Shaping a nanobody against a PadR family regulator

The target is a PadR family transcriptional regulator from an unclassified member of the Bacillota, possibly just one domain of the protein. The binder is a 125-residue nanobody, numbered sequentially along its chain rather than by an antibody scheme.

Target sequence: MNIQFKKGVIELCVFSILSKKDHTAYELVKIISSSVKVPVGNLYPLLRHLTYEGLLETTMKEINGDSKKTYRLTKKGFEAKEIYLLEWQDIIYRVSNLIEED

Starting nanobody: EVQLVESGGGLVQPGGSLRLSCAASGVTFSNNAMGWFRQAPGKGREFVATHRNYNGRGRTNYADSVKGRFTISRDNAGNSVYLQMNSLRAEDTAVYYCLFYDLDGGFFGRGEPYWGQGTQVTVSS

This is the structural model for those sequences.
């Protein structure tokens, strides 16, 4: 799988999950890995990059007595999610047509 | 360069209707998406509806909050997009922005979205 394509798919998953609720990096890895049945690897470099670009932001939240870094989607991040979704929908449509043609 | 001009906004009572139009210039007629986002005061832009055109085949998508009330359409040349808004509610009050996105020009956020200047829709008694 092309490394840019895999990265983009994982980013879309991160945006989609965070658009519903804030999460820690650990929770994001668990959700993505269980849903798509692939190793996600180290998500921290990707989360750091998205945060630097202003698409995510962080806050400290007490979870089970521990203070843990929690990620949320910014306003800019919500816009990026919708653009990524457009690209995903188009790619799926194109690939489906190609696979199903005789 | 792609330029987008929205029109059709205004003041309307709850339950009323409006039709938004967006005229595009500088558009290639290849694979692209056009659509509508909106921004209420103090909030980010939120998705409303899109029409994706790929090899002459169109597909639409709507936010759950507007399904059954709003209808997106495009002309045959693909230079204008429309949003028919029926059964309007106070929560539909926002600035509505036209979007153009080249589906061949980007790869997971690498393309450049183009936005119009916005048209105000106000739903109030």

The site is almost entirely helical and lies mainly between target residues 75 and 97, where hydrophobic and charged side chains intermingle. The nanobody meets it with its three binding loops (CDR1, CDR2 and CDR3) and part of its framework. All structures and binding outcomes here are computational predictions, not experimental measurements. Each mutant is compared with the parent sequence, the best design up to that point.

We begin in CDR3 with Gly111Arg, and the modelled interface improves. The glycine only grazes target Glu87 and the arginine finds no steady partner, while binder Leu99 leaves target Ile83 and binder Phe108 leaves target Trp88. These contacts do not explain the gain, though a positive charge may suit this acidic region. Arg111 joins the parent sequence.

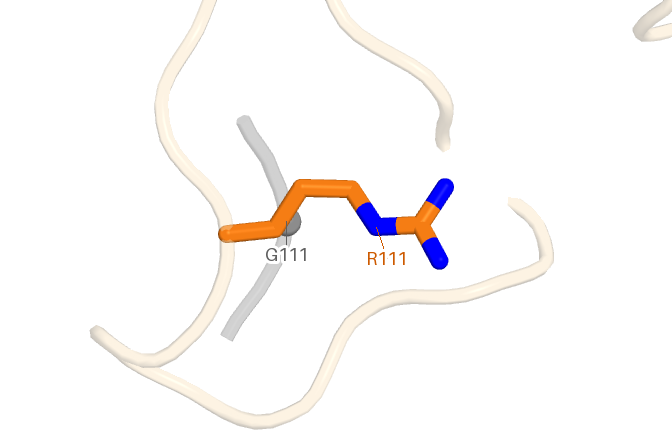
Gly111Arg, with the old side chain gray and the new one orange; target residues are blue in the close-ups, but none is near enough to appear here. Each close-up shows one of several predicted models, with close polar atoms joined by dashes; only those that persist from model to model count as bonds in the text.

Next door, Arg110Leu weakens predicted binding. The arginine has no lasting contact with the target, whereas the leucine rests against target Tyr84. That looks like a reasonable hydrophobic pairing, so the contacts leave the loss unexplained. The parent keeps its arginine.

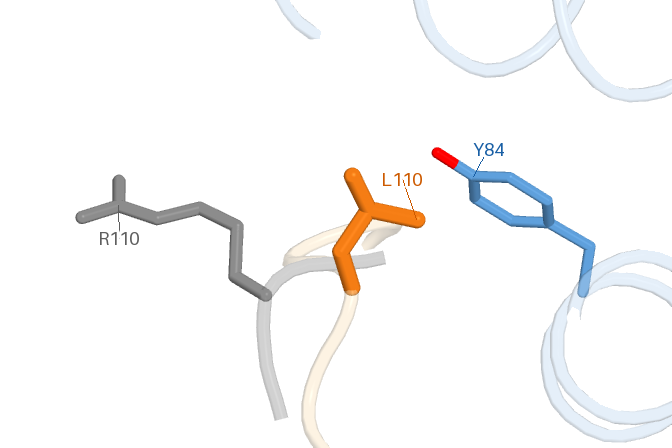
Arg110Leu beside target Tyr84.

With Tyr101Leu, also in CDR3, the modelled interface deteriorates. The tyrosine lies against target Ile83 and Glu87 and hydrogen bonds to the glutamate. Leucine cannot form that bond and touches target Leu86 instead, and binder Phe108 loses its hold on Glu87 too. The position appears to need both a broad surface and a polar tip.

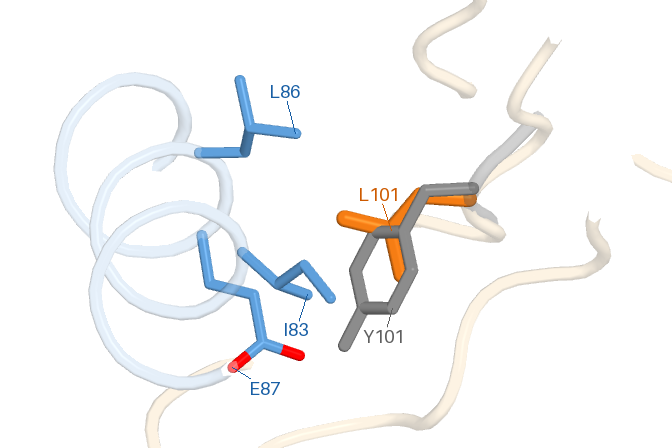
Tyr101Leu with target Ile83, Leu86 and Glu87.

Combining Thr50Phe in CDR2 with Arg110Leu gives weaker predicted binding. Phe50 meets target Leu86, as the threonine does, and binder Tyr101 now reaches it as well, but Leu110 merely brushes target Gln4. Since Arg110Leu is already unfavorable alone in this parent, the pair says little about Phe50. Neither mutation is kept.

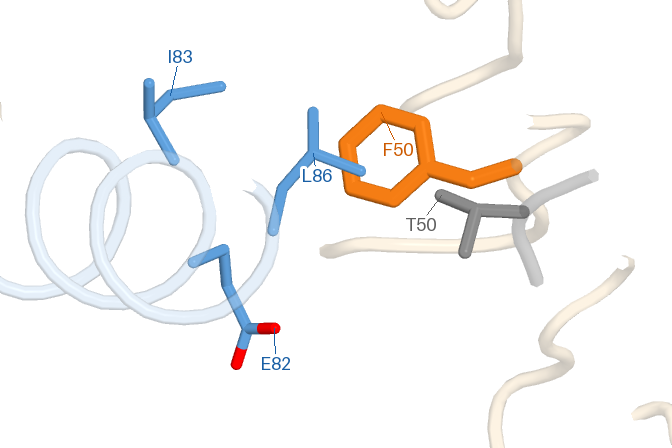
Thr50Phe with target Glu82, Ile83 and Leu86.

Tyr101Lys makes the modelled interface deteriorate. Lysine retains the contacts with target Ile83 and Glu87 and replaces the hydrogen bond with a salt bridge. Nearby, however, binder Phe107 moves onto target Gly8 and Glu87, while binder Phe108 loses its packing against target Gly8 and Tyr84 and its backbone bond to Glu87. Both replacements of Tyr101 disturb Phe108, suggesting that the tyrosine ring helps organize the loop.

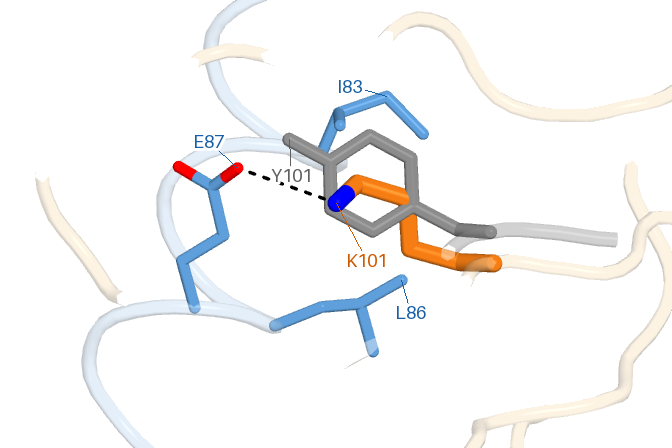
Tyr101Lys with target Ile83, Leu86 and Glu87.

In CDR2, Tyr54Asp leads to weaker predicted binding. The tyrosine spans target Tyr93 and Arg94, but the short aspartate reaches only Tyr93. Binder Asn31 gains a hydrogen bond to target Asp90, yet binder Arg57 leaves Tyr93 and binder Asp104 loses its salt bridge to Arg94. An acid might seem suited to a nearby arginine, but the ring's breadth probably matters more.

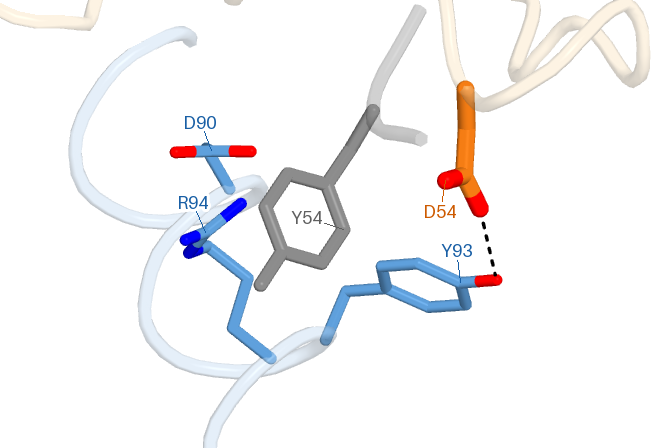
Tyr54Asp with target Asp90, Tyr93 and Arg94.

When Asn31Tyr in CDR1 accompanies Tyr54Asn, the modelled interface deteriorates. Position 31 only skims target Arg94 with either side chain, and Asn54 scarcely reaches target Tyr93 or Arg94. The binder's Arg57 contact and Asp104 salt bridge disappear again. The two mutations cannot be separated, but the repeated pattern suggests that Tyr54 supports its neighbors.

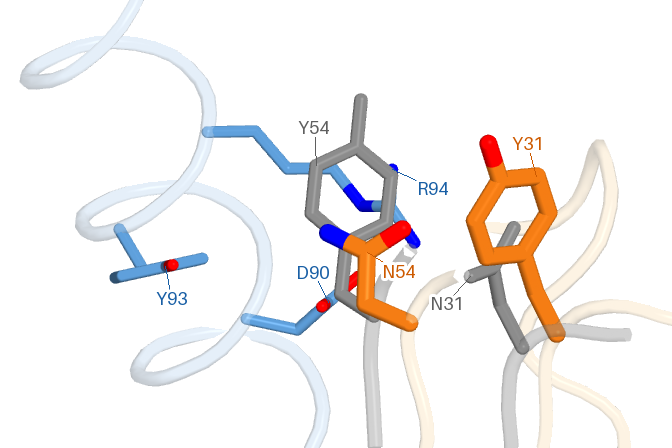
Tyr54Asn and Asn31Tyr with target Asp90, Tyr93 and Arg94.

For the CDR3 pair Gly106Asp and Phe108Ser, predicted binding is much weaker. In the parent, Gly106 lightly touches target Glu87, and Phe108 sits against target Gly8, Tyr84 and Glu87. The mutant cannot be placed reliably, so its contacts are unknown. Losing the ring, adding an acid near Glu87 or restricting a flexible glycine could each contribute.

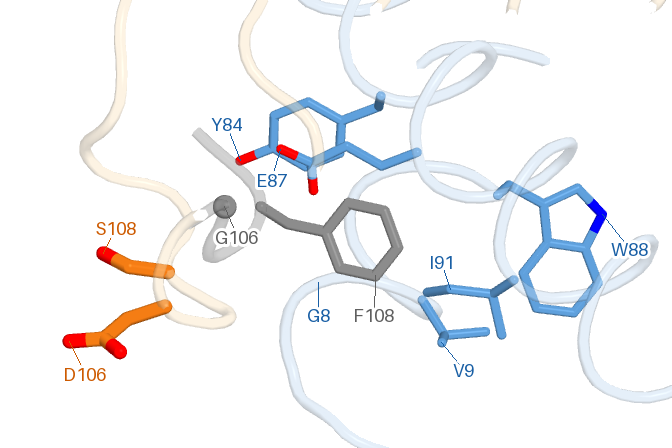
Phe108Ser and Gly106Asp laid onto the parent's pose, with target Gly8, Val9, Tyr84, Glu87, Trp88 and Ile91.

Phe107Tyr together with Arg110Leu improves the modelled interface. Phe107 hardly reaches target Glu87, whereas Tyr107 lies along Glu87 and Ile91 and hydrogen bonds to target Asp90. Leu110 settles against target Leu55 and Tyr84, and binder Phe108 picks up Ile91. Because Leu110 is unfavorable alone, the new hydroxyl may anchor a loop shape in which leucine fits, although Tyr107 is not tested by itself. Both mutations enter the parent sequence.

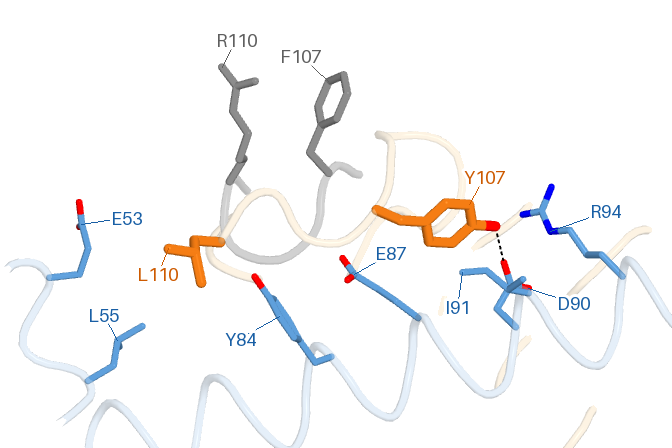
Phe107Tyr and Arg110Leu with target Leu55, Tyr84, Glu87, Asp90, Ile91 and Arg94.

Leu103Ile, in CDR3, makes predicted binding much weaker. Both isomers touch target Asp90 and make a backbone hydrogen bond to target Arg94, and binder Arg52 and Tyr107 even gain packing against Asp90. The contacts do not account for so large a loss. Isoleucine branches closer to the backbone, which may strain the loop.

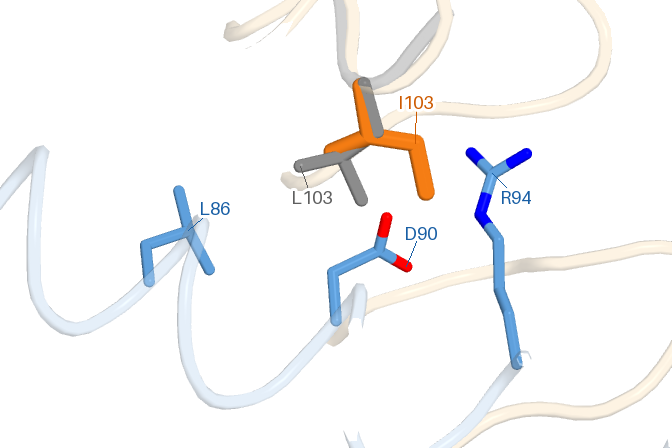
Leu103Ile with target Leu86, Asp90 and Arg94.

Thr50Phe now comes alone, and predicted binding is stronger. The position still faces target Leu86, but with a large nonpolar ring in place of a small polar group. Binder Leu103 now also reaches Leu86, and framework Phe37 gains target Glu79. Fuller burial of Leu86 is a plausible reason for the gain, and Phe50 is carried forward.

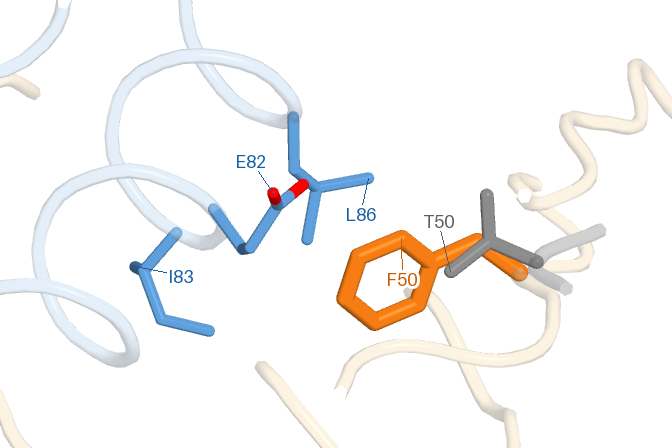
Thr50Phe with target Glu82, Ile83 and Leu86.

With Tyr107Leu and Leu110Ser, the modelled interface deteriorates sharply, and no dependable binding pose emerges. In the current parent, Tyr107 covers target Glu87 and Ile91 and hydrogen bonds to Asp90 and Arg94, while Leu110 contacts target Leu55 and Tyr84. Leucine lacks the hydroxyl and serine lacks the hydrophobic bulk, so either could be responsible.

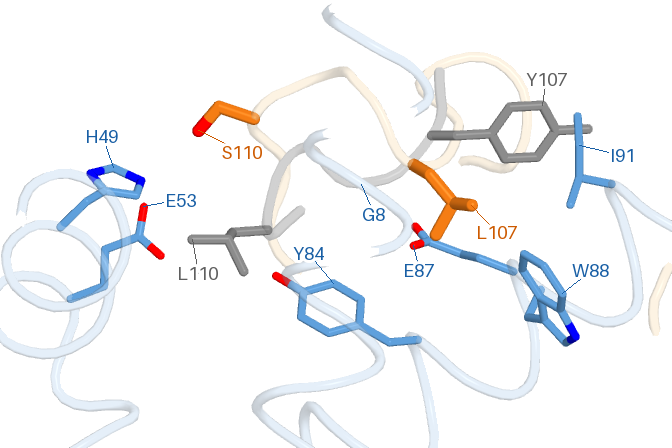
Tyr107Leu and Leu110Ser with target residues including Tyr84, Glu87 and Ile91.

For Phe108Gly, predicted binding is far weaker. The phenylalanine nestles among target Phe5, Gly8, Tyr84 and Ile91, with backbone hydrogen bonds to Tyr84 and Glu87. Glycine keeps no steady contact, and binder Arg52 and Asn61 lose their hydrogen bonds to target Gln89. This single mutation suggests that the ring both fills a hydrophobic patch and holds the backbone in place.

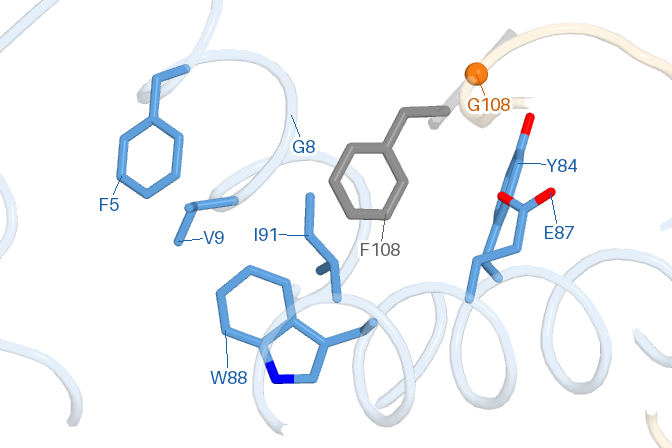
Phe108Gly with target Phe5, Gly8, Val9, Tyr84, Glu87, Trp88 and Ile91.

Leu103Val yields weaker predicted binding. The shorter valine keeps target Asp90 but loses target Leu86 and the backbone bond to Arg94. Binder Arg52 trades its bond to the target Gln89 backbone for a salt bridge with Asp90, and binder Tyr107 no longer bonds to Arg94. Like isoleucine, valine branches early, which may fit poorly here.

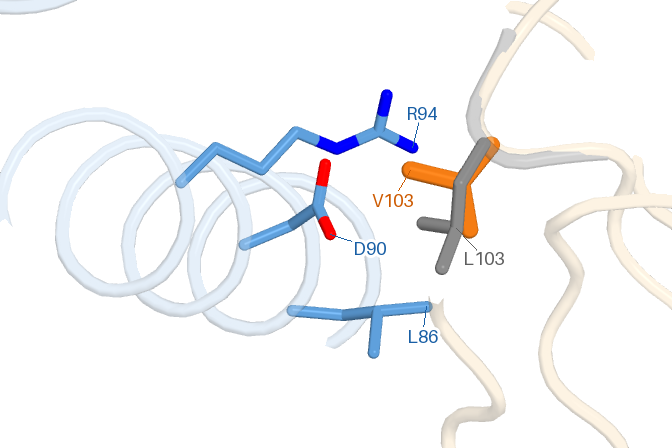
Leu103Val with target Leu86, Asp90 and Arg94.

Pairing Leu103Gly with Leu110Lys causes a large deterioration of the modelled interface, leaving the binder's placement uncertain. Glycine removes the side chain that touches target Leu86 and Asp90, and lysine puts a charge where leucine meets target Leu55 and Tyr84. Both could be costly, but their shares are unknown.

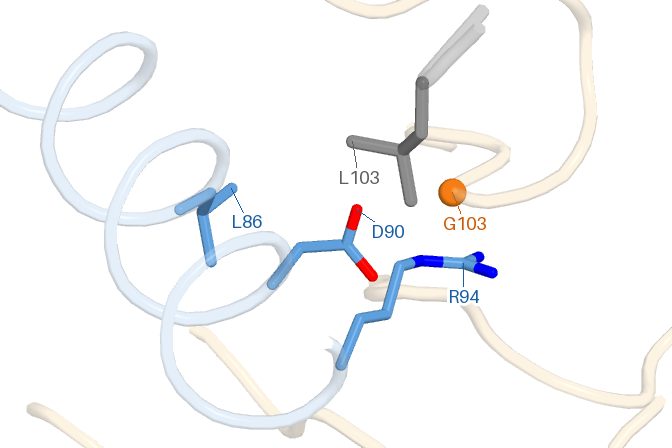
Leu103Gly with target Leu86, Asp90 and Arg94.

Back in CDR2, Arg59Ser greatly weakens predicted binding. The long arginine lies against target Tyr93, while serine makes no lasting contact. Binder Phe108 gains packing on target Glu87, but binder Arg52, Leu103 and Leu110 lose their links to the target's Gln89 backbone, Leu86 and Leu55, respectively. Such scattered losses suggest that Arg59 helps set the angle of the whole nanobody.

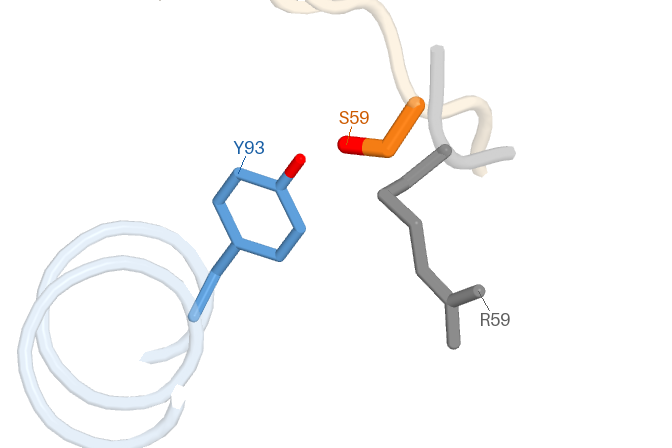
Arg59Ser beside target Tyr93.

With Leu103Phe the modelled interface deteriorates markedly. The ring keeps target Leu86 and Asp90 and adds Glu87, and binder Asn31 gains a hydrogen bond to target Arg94. However, the backbone bond from position 103 to Arg94 goes, along with the binder's Asp104 salt bridge and Arg52's bond to target Gln89. Smaller, larger and differently branched residues all fare worse, so leucine's exact shape seems to matter.

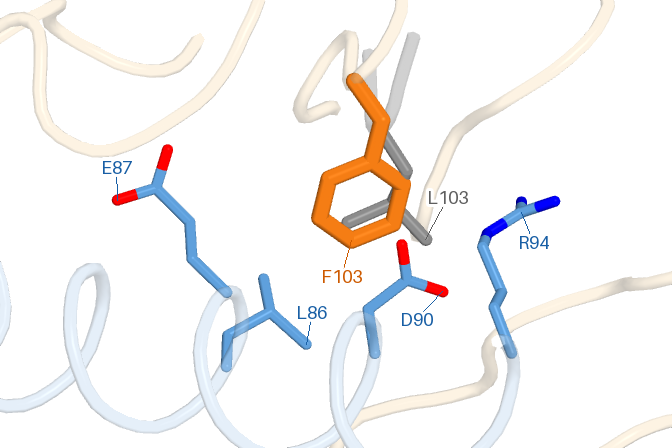
Leu103Phe with target Leu86, Glu87, Asp90 and Arg94.

Leu110Phe gives much weaker predicted binding. Phenylalanine retains target Leu55 and Tyr84, extends to Ala80 and Ile83, and forms a backbone hydrogen bond to Tyr84. Meanwhile binder Phe108 loses its own backbone bond to Tyr84, binder Leu103 leaves target Leu86, and binder Arg52 releases the target Gln89 backbone. The larger ring appears to win local contacts by displacing the rest of the interface.

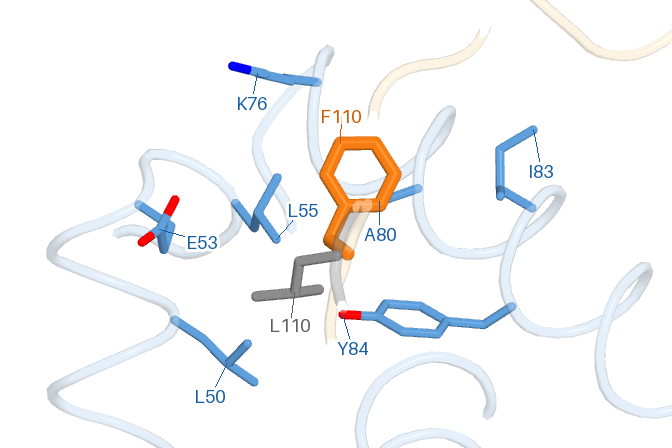
Leu110Phe with target residues including Leu55, Ala80, Ile83 and Tyr84.

The best design overall carries Thr50Phe, Phe107Tyr, Arg110Leu and Gly111Arg. Its predicted binding is far stronger than that of the starting nanobody, although the modelled interface is only moderately confident. In this complex, binder Arg111 does form a salt bridge with target Glu87.

Final nanobody: EVQLVESGGGLVQPGGSLRLSCAASGVTFSNNAMGWFRQAPGKGREFVAFHRNYNGRGRTNYADSVKGRFTISRDNAGNSVYLQMNSLRAEDTAVYYCLFYDLDGGYFGLREPYWGQGTQVTVSS

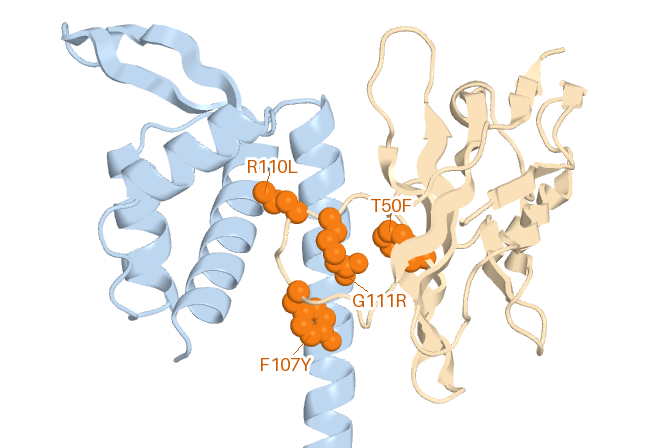
The whole final complex, with the target pale blue, the binder pale orange and the side chains that differ from the start as orange spheres.

The predictions favor a binder that covers this target's hydrophobic patches while pairing with the charges between them. In CDR3, that means phenylalanine at 108 against target Phe5, Gly8, Tyr84 and Ile91, and leucine at 103 beside target Leu86 and Asp90. Tyrosines at 101 and 107 supply both a flat surface and hydrogen bonds to target Glu87, Asp90 and Arg94. Arginine is preferred to glycine at 111, and leucine at 110 suits target Leu55 and Tyr84, but is favored only alongside Tyr107. In CDR2, the predictions favor phenylalanine at 50 over target Leu86, with tyrosine at 54 and arginine at 59 against target Tyr93.

They disfavor small residues at binder positions 54, 59 and 108, leucine or lysine at 101, every tested substitute for Leu103, and phenylalanine at 110. An added contact or salt bridge is best avoided when it unseats the contacts around it.